# Redesigning a minibinder against RsmD

The target was the bacterial 16S rRNA (guanine(966)-N(2))-methyltransferase RsmD.

Target sequence: MRVIGGKAKGRYLKVPKGHSLRPTASRVKEALFNILPHDLSGFRVLDLFAGTGNLSIEALSRGAYEAVLVEASDKAGRTIHKNLEALDLSRNVRVLIVPVLRAIRSLSRQGETFDLIFLDPPYEKGWVDRILMAVAHGGLLRKSGIVVAEHSMREKVAVTCAPLRLKDQRRYGTTLLSFFRYEAAGSPEGEGAKQNGANSCGDLSRVF

Starting minibinder: DMTIYQQGFRFSISEDDDDDGDTVTLYIRAEHNGDTISRRFRVRPRSPRSRSLLDLALRYARRLMRLLRRRQRRR

All structures and all shifts in binding described here came from computation, and none was measured.

## The first strand and its neighbors

Trial 1 made the change Q7->A in the binder, and predicted affinity was much higher. Position 7 lay in the loop just after the binder's first strand, where its backbone formed a hydrogen bond with the backbone of target V93. Alanine kept that bond, which needed no help from the glutamine side chain. The contacts therefore did not explain the gain, though shedding a long, flexible group may have helped. This design became the baseline.

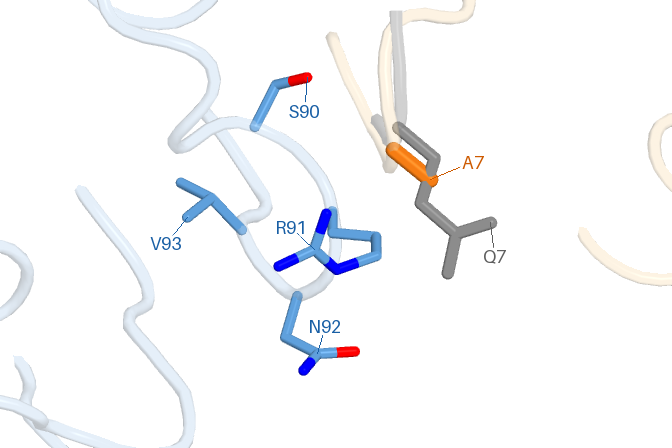
Binder Q7->A beside target S90, R91, N92 and V93, with the old side chain in gray, the new one in orange and target residues in blue. These views use one predicted model apiece and draw its polar contacts as dashes; the discussion ignores those that don't recur across predictions.

Trial 2 tested Y5->T, which was computed to be strongly unfavorable. In the baseline, binder Y5 paired its backbone with target V95, while its ring lay against V95 and I97 on the target's strand and R78 and H81 on a target helix. With threonine, the binder could no longer be placed with confidence. Threonine suits a strand, but it was probably too small to span this surface. Tyrosine stayed.

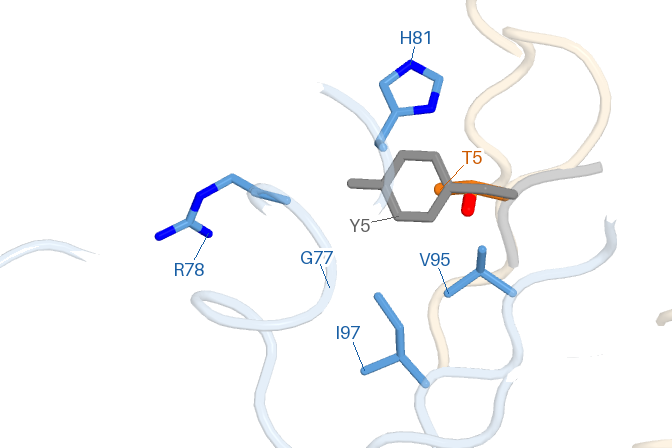
Binder Y5->T with target G77, R78, H81, V95 and I97.

Trial 3 combined Y5->L with L54->V and was far inferior by the score. No reliable binding mode emerged. Leucine at position 5 offered hydrophobic bulk but lacked the flat ring that could lie along an arginine or histidine. L54, in the binder's helix, had rested against target V98, R102 and S106, and valine is both shorter and less suited to a helix. Either change could have done the damage, and neither was kept.

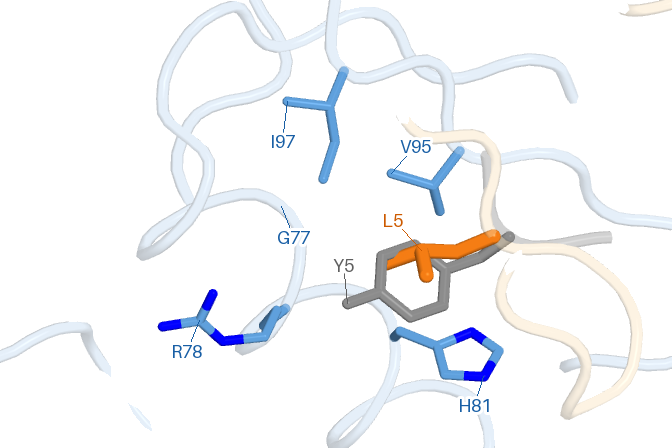
Binder Y5->L near target G77, R78, H81, V95 and I97.

## The loop leading into the helix

In trial 4, S52->D and L67->E together gave a higher predicted affinity. Binder S52, just ahead of the helix, had formed a hydrogen bond with target R109, whereas aspartate formed a salt bridge with target R102. A negative charge is a natural partner for this arginine-bearing target helix. Position 67, farther along the binder's helix, had no lasting contact with the target as either residue. The salt bridge was the likelier source of the gain, although the pair was not separated. Both changes entered the baseline.

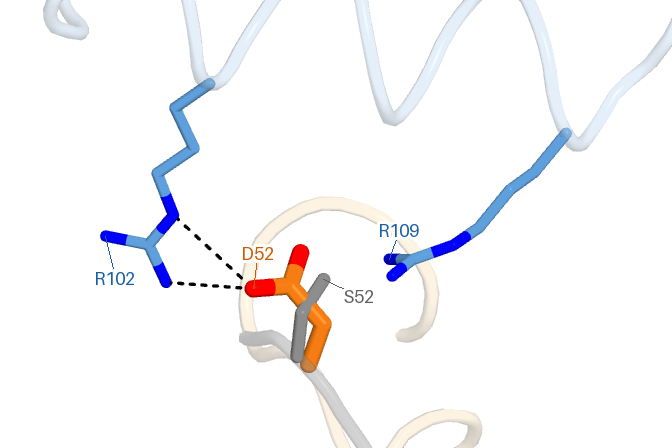
Binder S52->D with target R102 and R109.

Trial 5 paired D52->T with Q72->A, and predicted affinity fell. Threonine gave up the salt bridge to target R102 and only grazed R109, while binder D55 stopped packing against target S106. Position 72 in the binder's helix made no sustained contact before or after. The result fitted the idea that charge mattered at position 52, with the caveat that two residues had changed. The baseline stood.

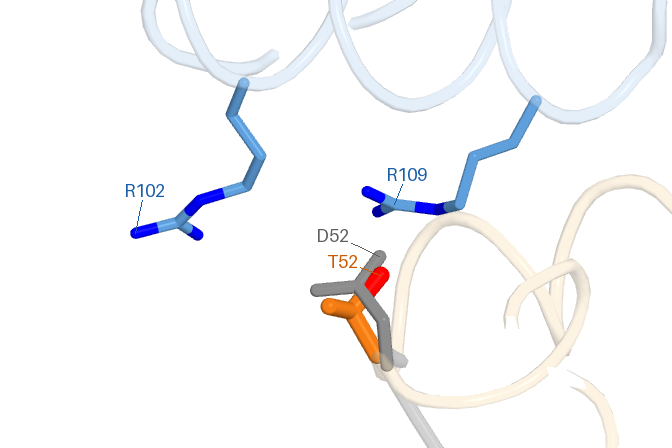
Binder D52->T near target R102 and R109.

## Loops around the interface

Trial 6 introduced A7->N and G21->P, a combination that was superior by the score. Like glutamine and alanine before it, binder N7 made the backbone hydrogen bond to target V93. Loop position 21 stayed clear of the target. Asparagine readily adopts turn conformations and proline stiffens a loop, so either might have steadied the binder's shape, but the contacts offered no explanation. Both changes were carried forward.

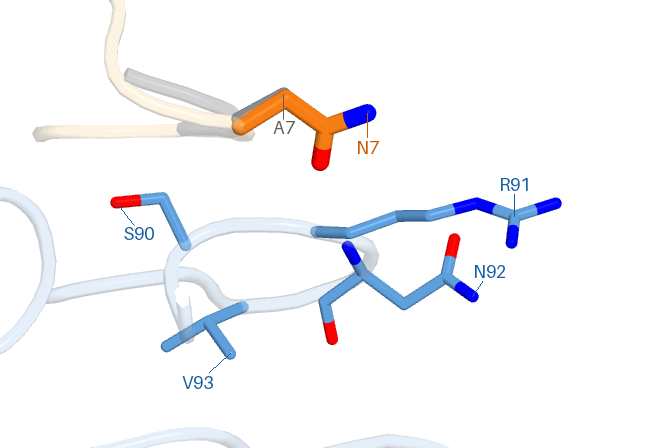
Binder A7->N alongside target S90, R91, N92 and V93.

With R49->Q in trial 7, predicted affinity was essentially unchanged. This binder loop residue only brushed target R109, as did the glutamine that replaced it. Removing a positive charge near an arginine can relieve repulsion, but here the contact was probably too marginal to matter. R49 remained.

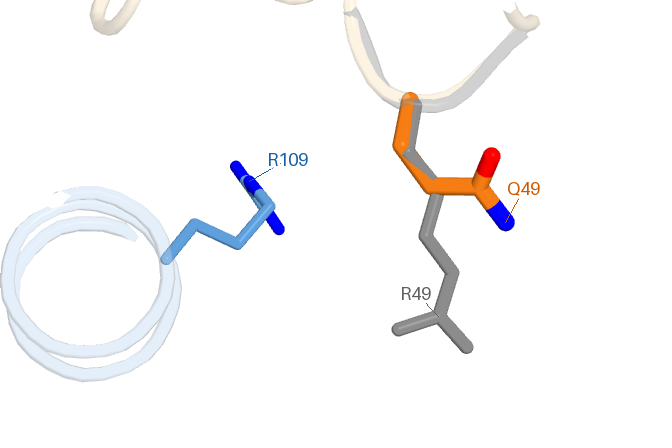
Binder R49->Q next to target R109.

## The N-terminal end of the binder

Trial 8 made the changes D1->G and Q6->F, which were computed to be about neutral. The binder's first residue had no persistent contact in either form. In the strand, Q6 lay against target R94, and phenylalanine did the same. An aromatic ring can stack on an arginine, but this one reached no additional partner. The baseline was retained.

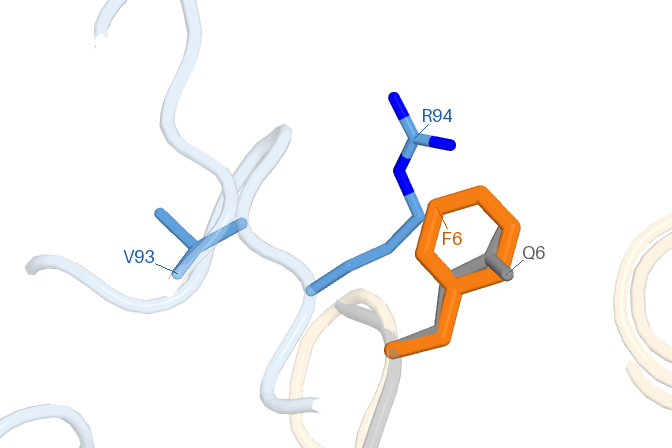
Binder Q6->F with target V93 and R94.

Trial 9 coupled D1->G with T23->A and came out level with the baseline by the score. Both were binder loop positions that did not engage the target before or after, so trimming their side chains presumably cost the interface nothing. Neither change was adopted.

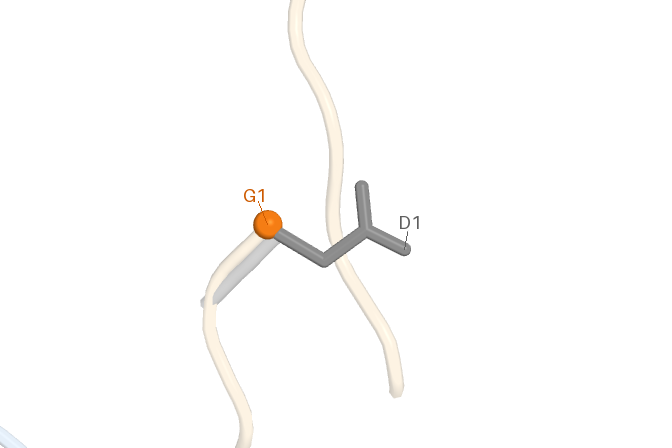
Binder D1->G, with no target residue near enough to be drawn.

Predicted affinity was much lower in trial 10, which joined I4->V to Y5->G. The binder lost any well-defined position on the target. I4 had packed against target L96, and valine would offer a little less hydrophobic surface there. Glycine removed the whole side chain that had covered target R78, H81, V95 and I97, and it also tends to destabilize strands. Given the earlier result with threonine, the loss of Y5 was the main suspect. Both changes were discarded.

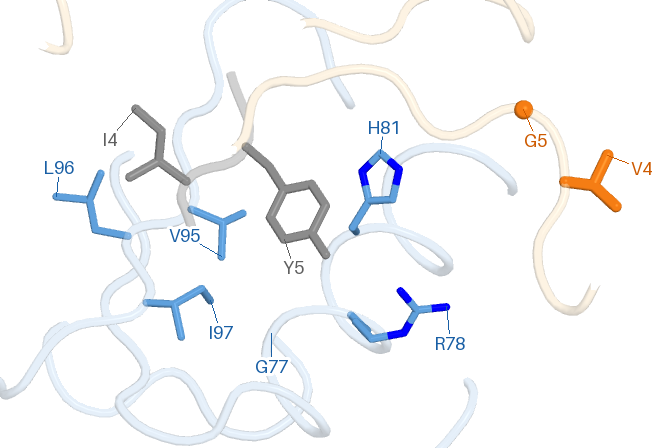
Binder I4->V and Y5->G laid onto the baseline's pose, with target G77, R78, H81, V95, L96 and I97.

## The binder's helix and the residues around it

Trial 11 tried D52->Q with L53->E, and the pair was computed to be highly unfavorable. In the current baseline, binder D52 formed salt bridges with both R102 and R109 of the target. Glutamine made neither and only skimmed R109. At the start of the binder's helix, E53 had just the faint contact with target R102 that leucine had, so moving the negative charge along by one residue did not restore the pairing. The lost bridges were a plausible cause, though losing the leucine may have contributed. D52 and L53 stayed.

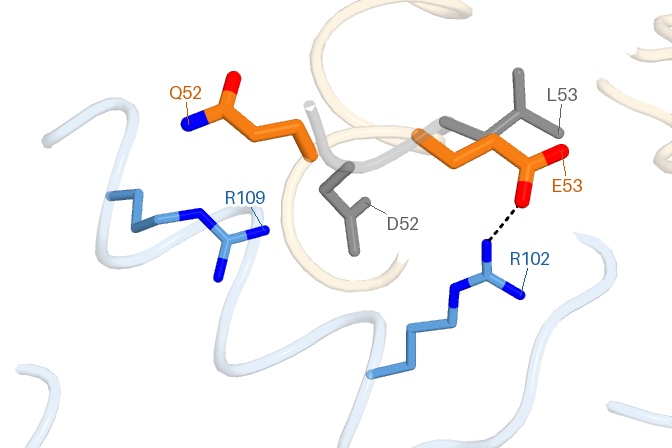
Binder D52->Q and L53->E near target R102 and R109.

The change R66->A in trial 12 left predicted affinity about where it was. This position in the binder's helix had no regular target partner as arginine or alanine. Elsewhere, binder D52 gained packing against target R109 and binder D55 lost its packing against target S106, with no evident net effect. The arginine was kept.

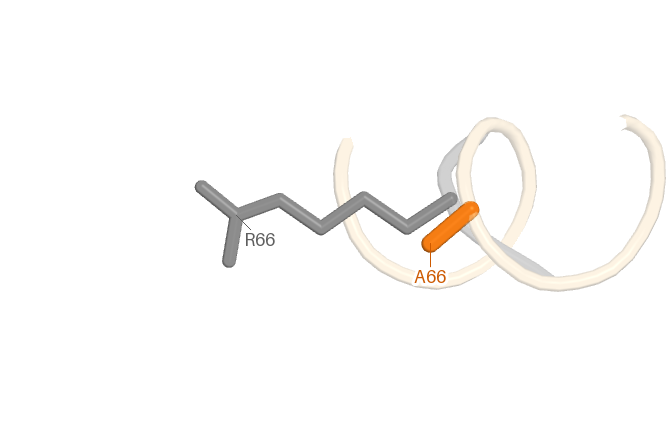
Binder R66->A, with no target residue within drawing range.

## The strand and helix together

Trial 13 brought together I4->H and D52->E, and the design was markedly inferior by the score. Its placement on the target became uncertain. Histidine put a polar ring where binder I4 had made a hydrophobic contact with target L96. Glutamate preserved the charge at position 52, but its extra methylene might have spoiled the fit with target R102 and R109. Because the changes came together, this did not show that glutamate alone was harmful. The baseline was left as it was.

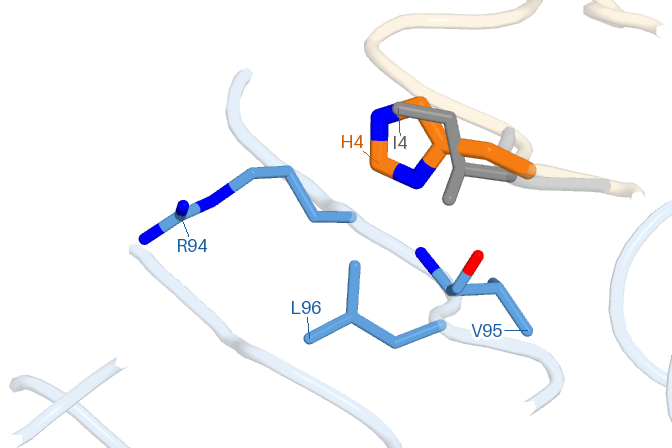
Binder I4->H beside target R94, V95 and L96.

Trial 14 tested Q6->F with N7->Y, and predicted affinity was lower. Binder F6 still lay against target R94. Y7 kept the backbone bond to target V93, added hydrogen bonds to target E66 and R94, and packed along target R91, N92, V93 and R94. Binder G8 also gained a backbone bond to target S90. However, binder R62 now sat close to target R94, placing two positive charges together. That repulsion, or strain from fitting a bulky ring into the loop, may have outweighed the new contacts. Since Q6->F had been part of a neutral pair, suspicion fell mainly on Y7. Neither change was retained.

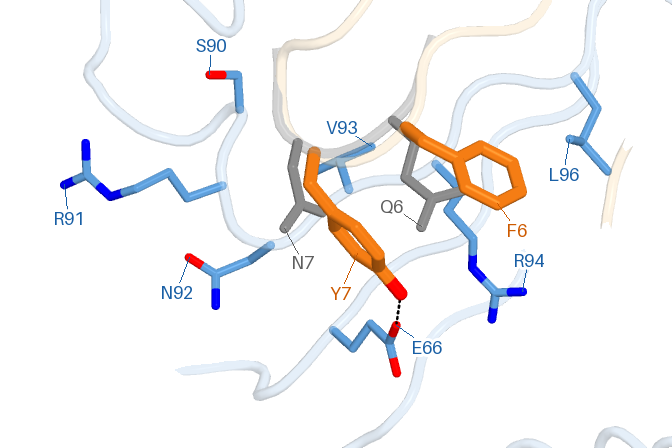
Binder Q6->F and N7->Y with target E66, S90, R91, N92, V93, R94 and L96.

In trial 15, M2->Y and L54->D were computed to be very unfavorable, and no dependable pose was found. Binder M2 in the strand and L54 in the helix had both packed against target V98, with L54 also touching target S106. Aspartate would put a charge against that nonpolar valine, and tyrosine is bulkier and less adaptable than methionine. Either could have disrupted the patch, and both were dropped.

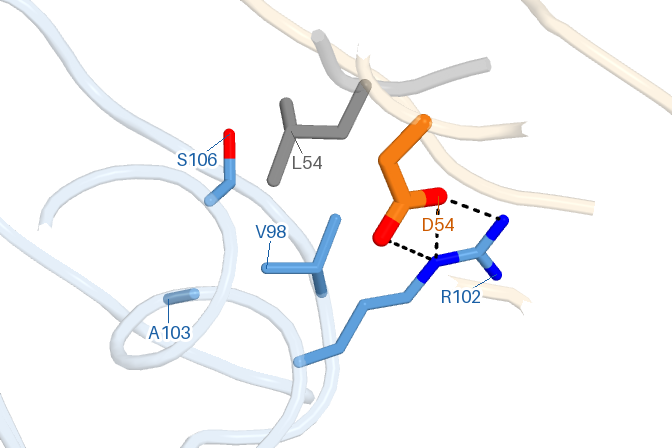
Binder L54->D among target V98, R102, A103 and S106.

Trial 16 changed two neighbors in the binder's helix, L54->Q and D55->E, and predicted affinity dropped sharply. The complex could not be modelled with confidence. Glutamine made the partner of target V98 polar. D55 had both packed against and hydrogen-bonded to target S106 while forming a salt bridge with target R109, an arrangement that the longer glutamate might not reproduce. The two effects could not be told apart, and the baseline held.

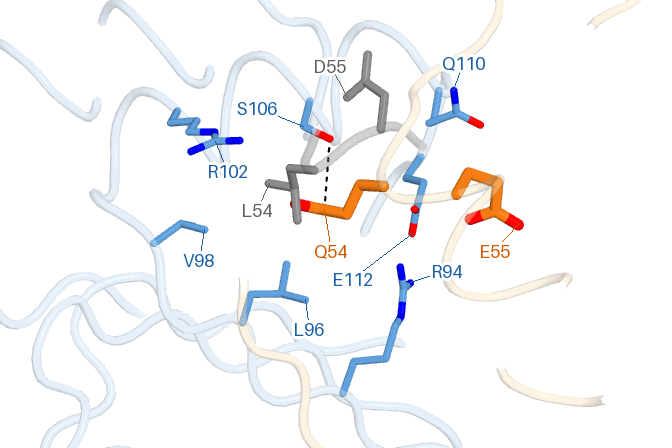
Binder L54->Q and D55->E with target R94, L96, V98, R102, S106, Q110 and E112.

Trial 17 made the change Q6->F alone, and it was computed to be roughly neutral. Phenylalanine again took over glutamine's packing against target R94. This strengthened the inference that N7->Y lay behind the decline in trial 14. Q6 stayed.

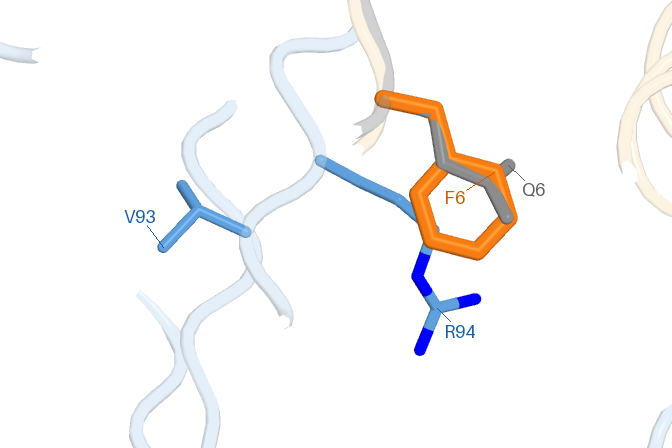
Binder Q6->F near target V93 and R94.

## The whole interface

The best design was the baseline established in trial 6. It differed from the start by Q7->N (by way of alanine), G21->P, S52->D and L67->E. Its predicted affinity was much higher than the starting design's, and its interface was modelled with confidence.

Final minibinder: DMTIYQNGFRFSISEDDDDDPDTVTLYIRAEHNGDTISRRFRVRPRSPRSRDLLDLALRYARRLMRELRRRQRRR

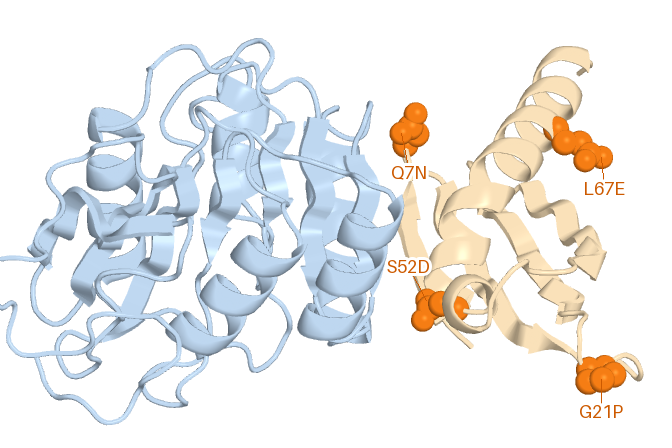
The final complex, with the target in pale blue, the binder in pale orange and the side chains that differ from the start as orange spheres.

The predictions favored a binder strand paired with the target's own, through backbone hydrogen bonds from binder T3, Y5 and N7 to target I97, V95 and V93. The clearest side-chain preference was for tyrosine at position 5, spread over target R78, H81, V95 and I97. Hydrophobic residues appeared to suit the adjoining patch, with binder I4 on target L96 and binder M2 and L54 on target V98. Against the target's helix, the predictions favored aspartate at binder position 52, bridging R102 and R109, supported by binder D55 at target S106 and R109. The evidence for positions 2, 4, 52, 54 and 55 came only from paired changes.

Binder position 6 accepted glutamine or phenylalanine, and position 7 did best with compact residues. The predictions argued against shrinking Y5, making positions 4 or 54 polar, or removing the charge at position 52. They also disfavored tyrosine at position 7, whose extra contacts came with a positive charge drawn close to target R94.